Mutating a minibinder against a Lentisphaera phosphatase

The surface this binder covers is mostly helical, with hydrophobic side chains lying among polar and charged ones. It belongs to a protein-tyrosine-phosphatase from Lentisphaera, and the 66-residue binder meets it mainly through its own helices 2 and 3. All structures and binding effects described here are computed, not measured.

Target sequence: MMNILFVCNANSCRSPMAAAFFNHLCTQNKITGVAAVSAGTQAEEGAPASQLAVALMANLGVVIENHISRRVTAEMVSDCEAIFCMEKAQLNELTKDFPEAKEKARLLLTLLDSKLGVEDPVGGDDEMYQQCFLNMMPALAELSDRIIRSR

Starting binder: MFREVRRFYRQLKREFGGHSENARRVLRFFERMIDRAADDEDALQSLLPLLEFVEKFLRKQARKRR

Co-folded model of the target and the binder:
């Protein structure tokens, strides 16, 4: 099993959407042996996903209603093959706290040859959450394409 | 169902394919997914909500540029 870890700050919006949508893409493309999980560098353990993120994903047929926020652990870093951080702040904190992550971690949008982060939509309206997801979607698609091509 | 998803994709590509780098990347992704789905009706049907979501987003971006 190849594990991919998506990391944001709170693990309540960006990384749960990224992981769940990526897993959805794997199902749609019949990619087996790959799974995505998510965590946050400053997550409140046990907190639910943002309701606007839950609603957005549900409209796309992707369920995150039962998501439980978790802080990044050493086991998560060790067990995954690749780590994608939403912003430089999470990448820096992750590699400082878990040196092993330096060889595995990068910004999500580098999959699109971009140095930009994915901004946190929390506090915004539905449109802000939609924009956040659409900023991530091409990178998640590129990741799935790379896995398909490697086989 | 197969014809409707493919027709919807072609309409989006025709209208938005030259709009931006992100639009091109999103549309290329759909092209690959549609091709991989071939005649798998369940796979094609699962793309429809995502296509509708992308259409609404692209139209909104086009209005803001005016």
């Amino acid at each position: 099993m190849m594990n991919i870890l998506f990391v944001c700050n709170a693990n309540s919006c960006r990384s749960p959407m990224a992981a769940a949508f990526f897993n959805h893409l794997c199902t749609q493309n019949k990619i087996t042996g790959v799974a995505a999980v998510s965590a946050g560098t400053q997550a409140e353990e046990g907190a639910p996903a943002s309701q606007l993120a839950v609603a957005l994903m549900a409209n796309l047929g992707v369920v995150i209603e039962n998501h439980i926020s978790r802080r990044v652990t050493a086991e998560m870093v060790s067990d995954c093959e690749a780590i994608f951080c939403m912003e430089k702040a999470q990448l820096n904190e992750l590699t400082k706290d878990f040196p092993e992550a330096k060889e595995k971690a990068r910004l999500l949008l580098t999959l699109l040859d971009s140095k930009l982060g994915v901004e946190d939509p929390v506090g915004g309206d539905d449109e802000m959450y939609q924009q956040c997801f659409l900023n991530m979607m091409p990178a998640l698609a590129e990741l799935s394409d790379r896995i398909i091509r490697s086989r | 169902m197969f014809r409707e998803v493919r027709r919807f994709y072609r309409q989006l590509k025709r209208e938005f394919g030259g709009h931006s780098e992100n639009a091109r990347r999103v549309l290329r992704f759909f092209e690959r997914m549609i091709d991989r789905a071939a005649d798998d009706e369940d796979a094609l049907q699962s793309l429809l909500p995502l296509l509708e979501f992308v259409e609404k987003f692209l139209r909104k971006q086009a209005r803001k540029r005016r």

Each mutant is made from, and compared with, the best design so far, called the parent.

Problem. The mutation is K to E at position 56, in helix 3, where the lysine has no lasting target contact. Does it tend to improve or spoil predicted binding?

Solution. It seems to do neither, and the parent stays. Glutamate also makes no lasting contact, which probably explains why reversing the charge matters so little.

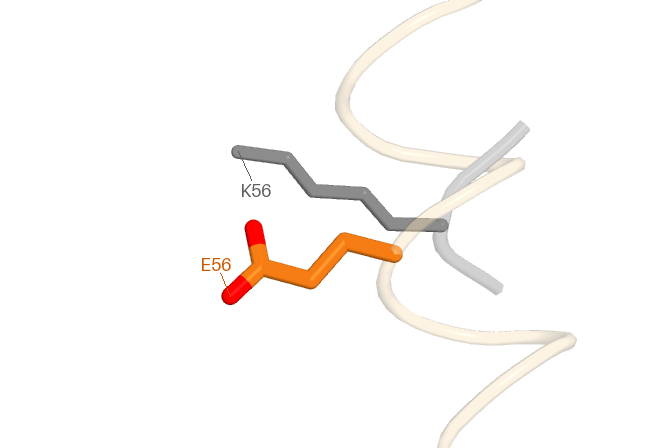
K to E at position 56, with no target residue near enough to draw; close-ups show the old side chain gray, the new one orange and target residues blue. These views use one predicted model apiece and draw its polar contacts as dashes; the text follows the consensus of the predictions, so the two can differ.

Problem. Arginine 32, in binder helix 2, forms a salt bridge with target D145 and lies near the like-charged target R149. Is R to E at position 32 predicted to bind worse than the parent?

Solution. Yes, worse, and it is dropped. The mutant cannot be placed reliably on the target, so its contacts are unknown. Repulsion between glutamate and D145 is a plausible cause.

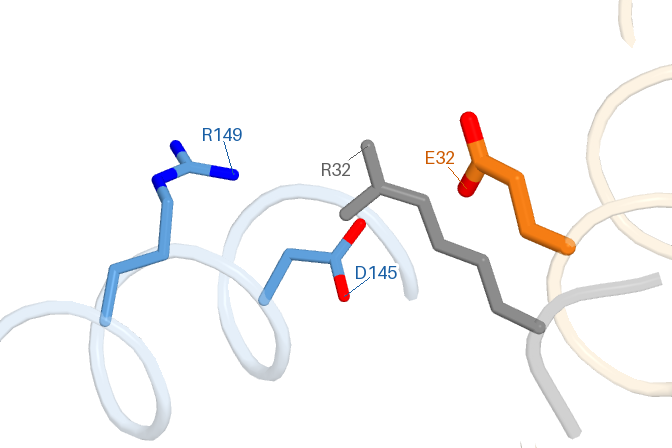
R to E at position 32, with target D145 and R149.

Problem. The helix 3 mutation S to L at position 46 replaces a serine that hydrogen-bonds to target Q28. Should it count as a predicted gain of binding?

Solution. No, it is neutral, and serine stays. Leucine rests against Q28 instead, so packing may compensate for the lost hydrogen bond.

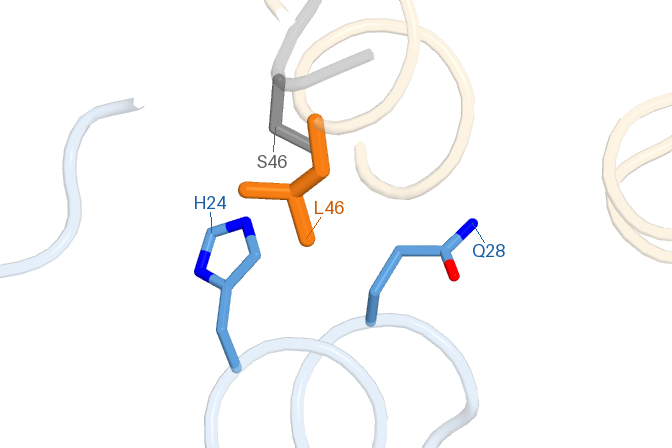
S to L at position 46, with target H24 and Q28.

Problem. Proline 49, in binder helix 3, only grazes target N59 and L60. How does P to R at position 49 change modelled binding?

Solution. It boosts it greatly, and this mutant becomes the parent. Arginine merely brushes target A58, N59, L60 and G61, too little to explain the gain. Elsewhere, binder V26 now meets target L134, binder S46 hydrogen-bonds to target H24, and the binder's A43 backbone bonds to target Q28, while binder F29 leaves target L25. Proline lacks the backbone NH a helix relies on, so removing it may let helix 3 sit better.

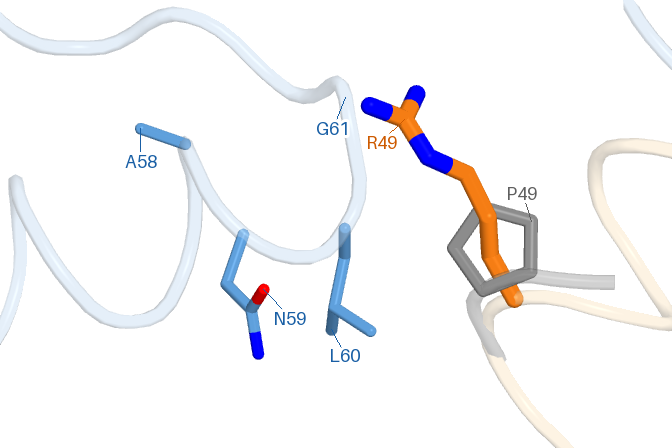
P to R at position 49, with target A58, N59, L60 and G61.

Problem. Arginine 36, in binder helix 2, forms a salt bridge with target D145 and lies against target I148. What affinity change is expected from R to Y at position 36?

Solution. A decrease, so arginine stays. Tyrosine contacts target N29 and I148 and hydrogen-bonds to D145. In this parent, a neutral hydroxyl may be an incomplete substitute for the charge pair.

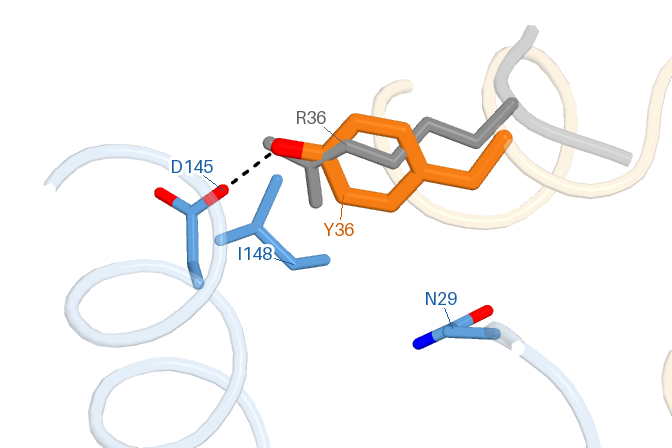
R to Y at position 36, with target N29, D145 and I148.

Problem. Glutamine 61, in binder helix 3, hydrogen-bonds to target Q131. Does Q to N at position 61 leave the target more firmly bound in the model?

Solution. No, far less firmly, and it is discarded. Asparagine, one carbon shorter, makes no lasting contact, probably for lack of reach. The interface also shifts, with binder V26 losing target L134 and binder A43 losing its bond to target Q28, so the damage may extend beyond position 61.

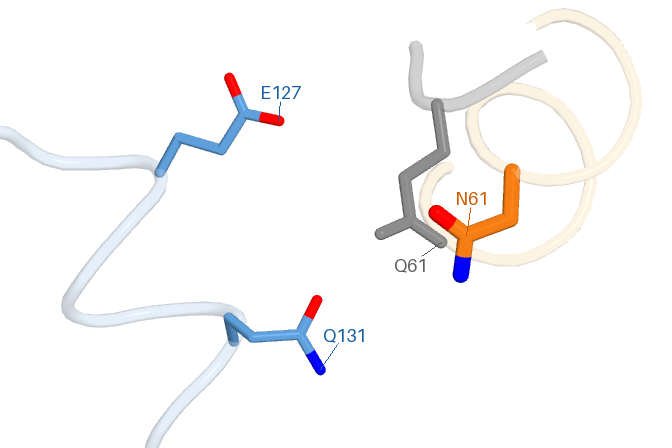
Q to N at position 61, with target E127 and Q131.

Problem. Asparagine 22, in binder helix 2, makes only faint contact with target Q131 and N135. Does N to Q at position 22 tend to improve or spoil predicted binding?

Solution. It tends to improve it, giving a new parent. Glutamine hydrogen-bonds to both Q131 and N135, and binder F29 picks up target E142. The extra carbon likely brings the amide within reach of its partners.

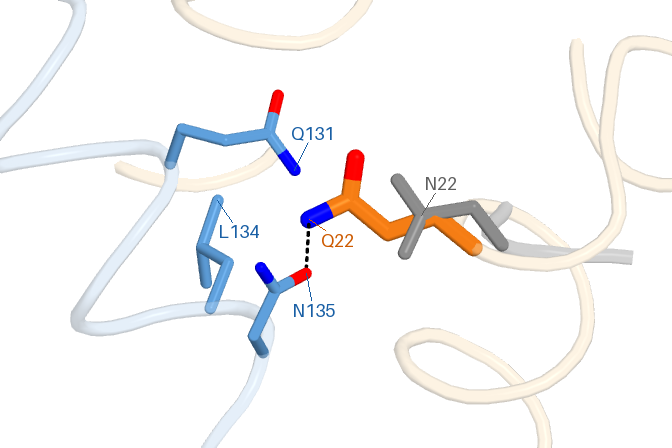
N to Q at position 22, with target Q131, L134 and N135.

Problem. Lysine 64, in binder helix 3, lies against target E127 and forms a salt bridge with it. Is K to D at position 64 expected to bind worse?

Solution. No, mutant and parent are comparable, and lysine stays. Aspartate puts a negative charge near E127 at no evident cost, perhaps because the helix end is exposed to water, which screens charges.

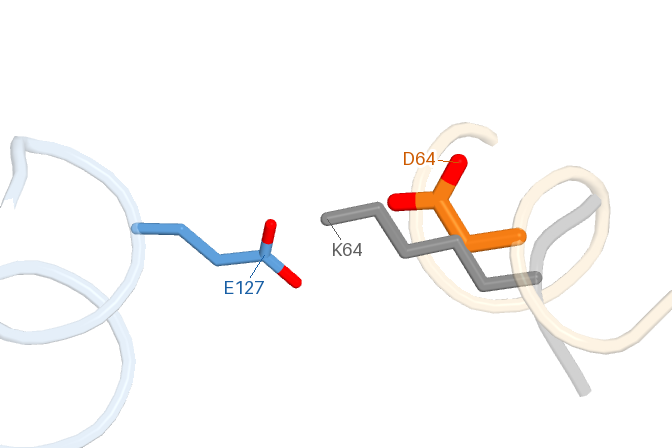
K to D at position 64, with target E127.

Problem. F to N at position 57 replaces a helix 3 ring that rests on target Q130, Q131 and L134. Is this a gain-of-binding mutant in the model?

Solution. No, binding is neutral, and the parent stands. Asparagine loses Q131 but still meets Q130 and L134, suggesting that this partly polar patch does not need a ring.

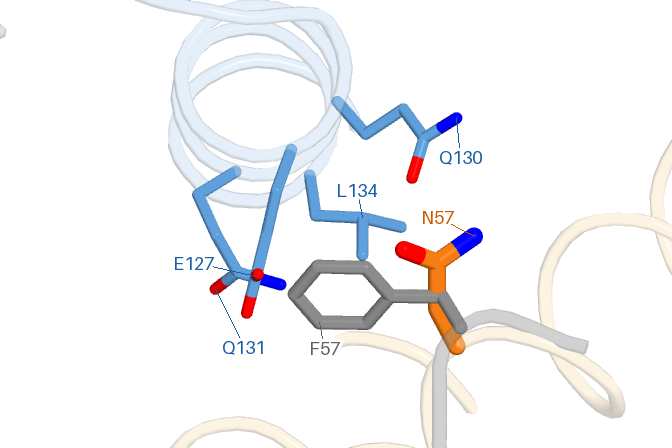
F to N at position 57, with target E127, Q130, Q131 and L134.

Problem. Phenylalanine 53, in binder helix 3, nestles among target L56, L60, Q130, F133 and L134. What does F to L at position 53 do to computed binding?

Solution. It erodes it, so phenylalanine stays. Leucine keeps the other partners but loses L134, while binder L50 gains target M137. The smaller side chain probably underfills this largely hydrophobic pocket.

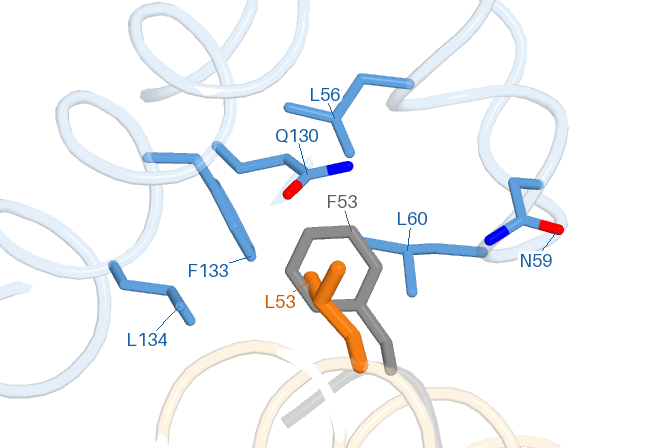
F to L at position 53, with target L56, N59, L60, Q130, F133 and L134.

Problem. Methionine 33, in binder helix 2, just brushes target L25. What affinity change is expected from M to P at position 33?

Solution. A decrease, and the mutant is set aside. Proline makes no lasting contact, and binder F29 moves from target P138 and E142 to target L25 and M137. A proline in mid-helix likely distorts the backbone carrying these interface residues.

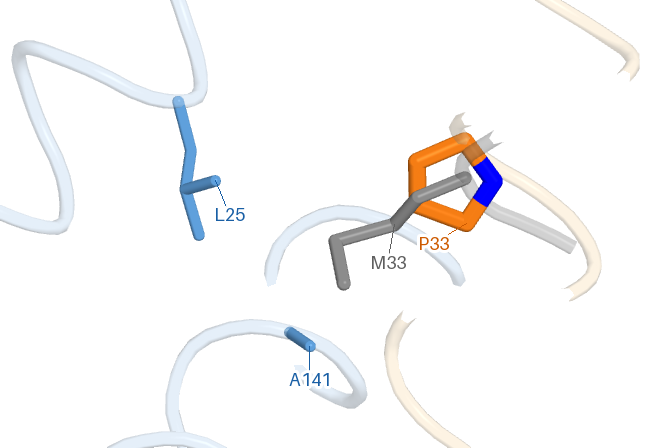
M to P at position 33, with target L25 and A141.

Problem. Binder arginine 32 still pairs with target D145, close to target R149. Is R to K at position 32 predicted to hold the target more firmly?

Solution. No, just as firmly, and arginine remains. Lysine keeps both the salt bridge and the like-charged neighbour. Together with the glutamate result, this suggests that positive charge matters more here than shape.

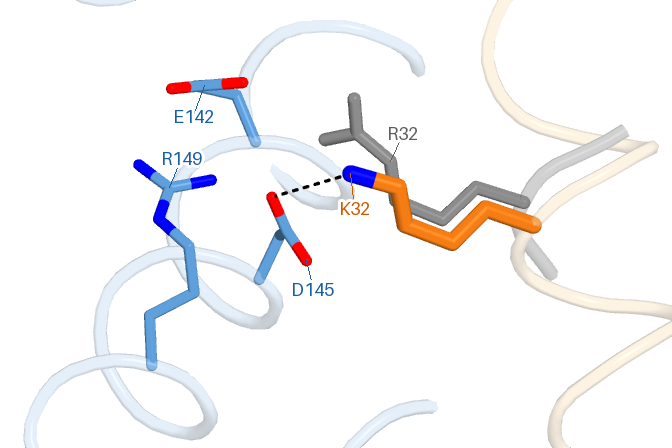
R to K at position 32, with target E142, D145 and R149.

Problem. Arginine 25, in binder helix 2, leans on target L112 and P138 and hydrogen-bonds to the L112 backbone. Does R to M at position 25 improve or spoil modelled binding?

Solution. Apparently neither, so the parent is unchanged. Methionine retains only the packing against L112, which implies that the hydrogen bond and the P138 contact add little.

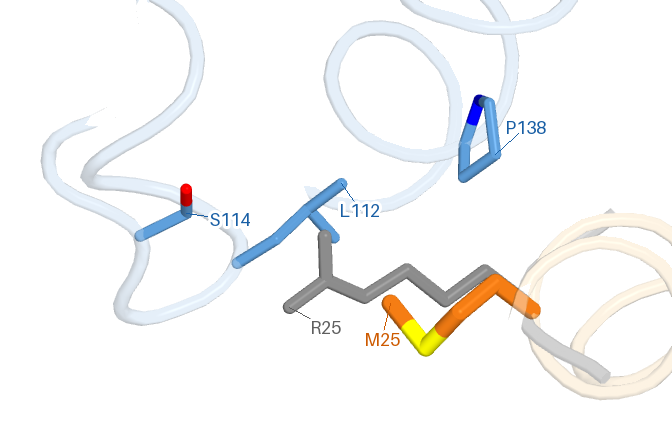
R to M at position 25, with target L112, S114 and P138.

Problem. Aspartate 42, in binder helix 3, is only marginally in contact with target Q28. Is D to N at position 42 worse for predicted binding?

Solution. No, the two are comparable, and aspartate stays. Asparagine has no lasting contact, and binder S46 stops packing against Q28. The negative charge seems to contribute little here.

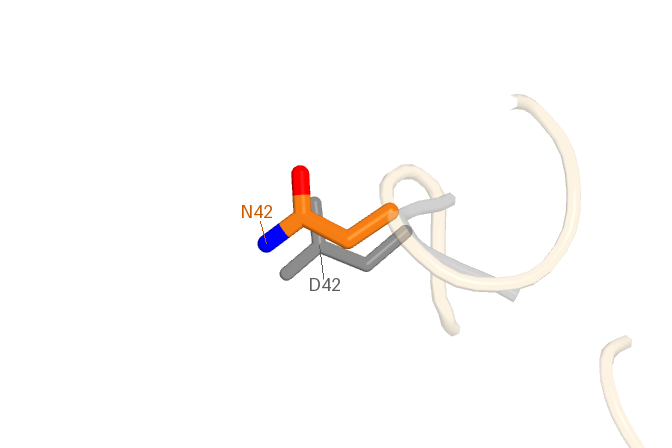
D to N at position 42, with no target residue near enough to draw.

Problem. Phenylalanine 29, in binder helix 2, lies across target L112, P138, A141 and E142. Should F to A at position 29 count as a predicted gain?

Solution. Yes, it gains binding and becomes the parent. Alanine sits against target M137 and P138. Binder V26 now reaches P138, binder Q22 adds a hydrogen bond to the target's Q131 backbone, and binder A43 trades its bond to target Q28 for packing. The bulky ring may have been keeping helix 2 from settling closer.

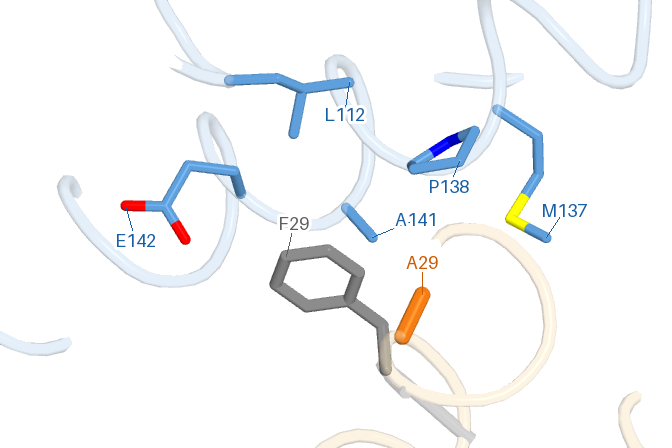
F to A at position 29, with target L112, M137, P138, A141 and E142.

Problem. In this parent, binder arginine 36 still pairs with target D145 and touches target I148. How does R to Y at position 36 change computed binding now?

Solution. It leaves it as is, and arginine is retained. Tyrosine again meets target N29 and I148 and hydrogen-bonds to D145, but now also packs against D145. That closer fit may offset the lost charge, so the same mutation can fare differently in different parents.

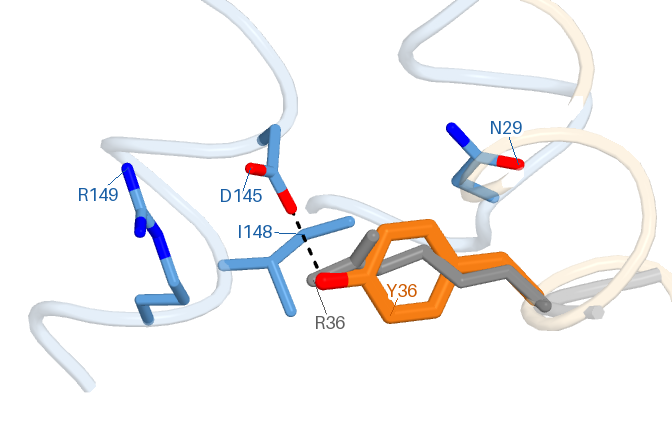
R to Y at position 36, with target N29, D145, I148 and R149.

Problem. Leucine 58, in binder helix 3, has no persistent target contact. What affinity change is expected from L to F at position 58?

Solution. None to speak of, so leucine stays. Binder contacts around target Q28 reshuffle, but the ring itself finds no partner, probably leaving its extra bulk unused.

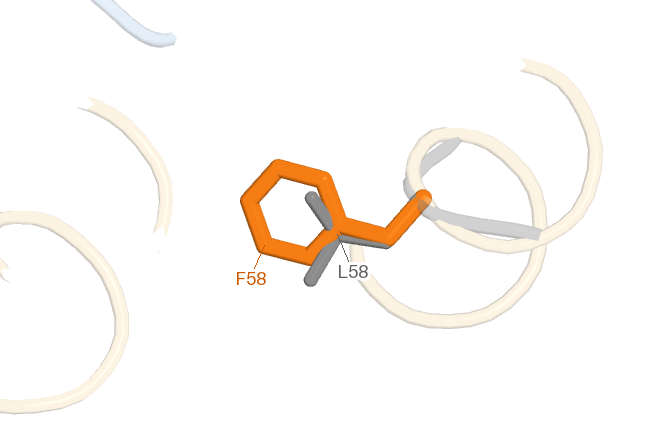
L to F at position 58, with no target residue near enough to draw.

Problem. Binder arginine 49 now hydrogen-bonds to the backbone of target A58 and N59 and rests on target L60. Does R to P at position 49 leave the target more firmly bound in the model?

Solution. No, less firmly, and arginine is kept. Proline only skims N59 and L60, and binder S46 loses its bond to target H24. New packing by binder M33 on target F21, L25 and M137 does not compensate. Both arginine's hydrogen bonds and a more regular helix may contribute to its advantage.

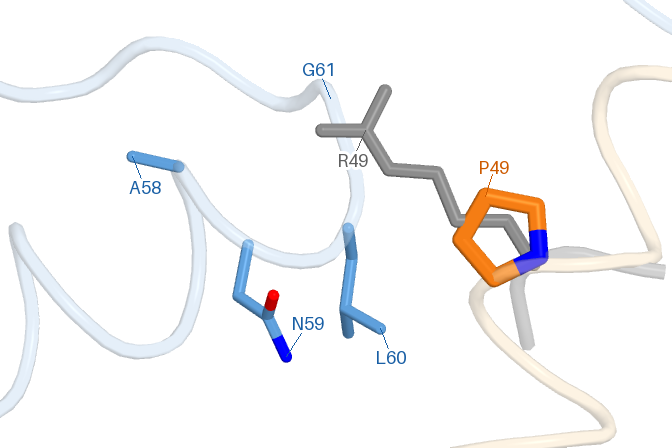
R to P at position 49, with target A58, N59, L60 and G61.

Problem. Valine 54, in binder helix 3, lightly touches target L134. Does V to A at position 54 tend to improve or spoil predicted binding?

Solution. It seems to do neither, and valine stays. Alanine touches L134 just as lightly, and although other contacts shift, this position probably bears little load.

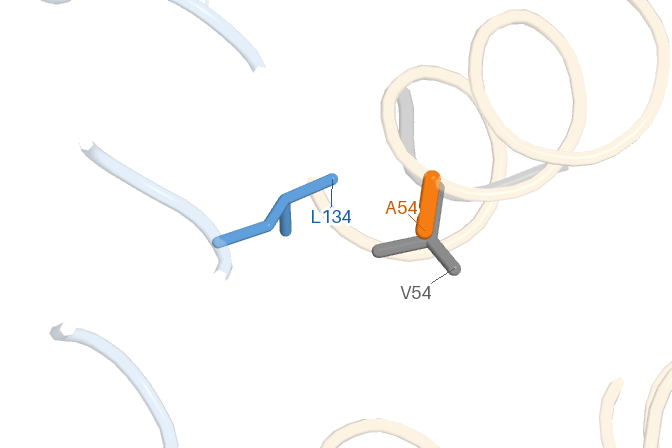
V to A at position 54, with target L134.

The best design overall carries P to R at position 49, N to Q at position 22 and A in place of F at position 29. It is predicted to bind far better than the starting binder, with a confidently modelled interface.

Final binder: MFREVRRFYRQLKREFGGHSEQARRVLRAFERMIDRAADDEDALQSLLRLLEFVEKFLRKQARKRR

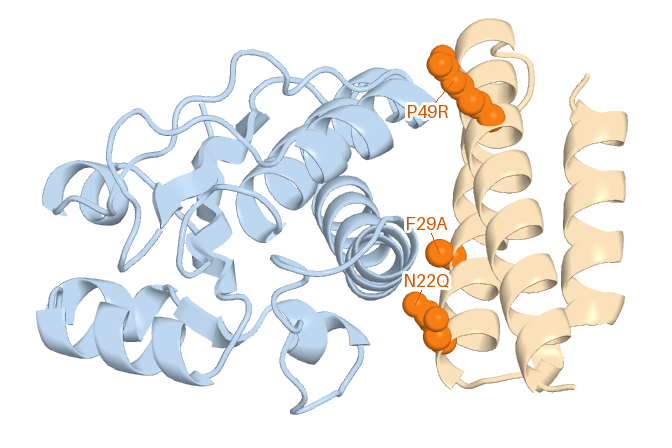
The final complex, with the target pale blue, the binder pale orange and side chains that differ from the start as orange spheres.

The predictions favor a hydrophobic centre with polar partners around it. Binder position 53 prefers phenylalanine to leucine in the pocket around target L60, F133 and L134. Binder V26, F30 and L50 also pack in this centre, though none was mutated. Position 29 does better small, against target M137 and P138.

Around the centre, the predictions favor glutamine at binder position 22 for target Q131 and N135, arginine at 49 for the target's A58 and N59 backbone, and a positive charge at 32 for target D145. At 36, tyrosine at best matches arginine. Glutamine is also preferred at 61, although its bond to target Q131 is not evident in the final model. Binder positions 25, 42, 46, 54, 56, 57, 58 and 64 tolerate the mutations tried.

The predictions argue against proline at binder positions 33 and 49, an acid at 32, a bulky ring at 29, and shortening the side chains at 22, 53 or 61.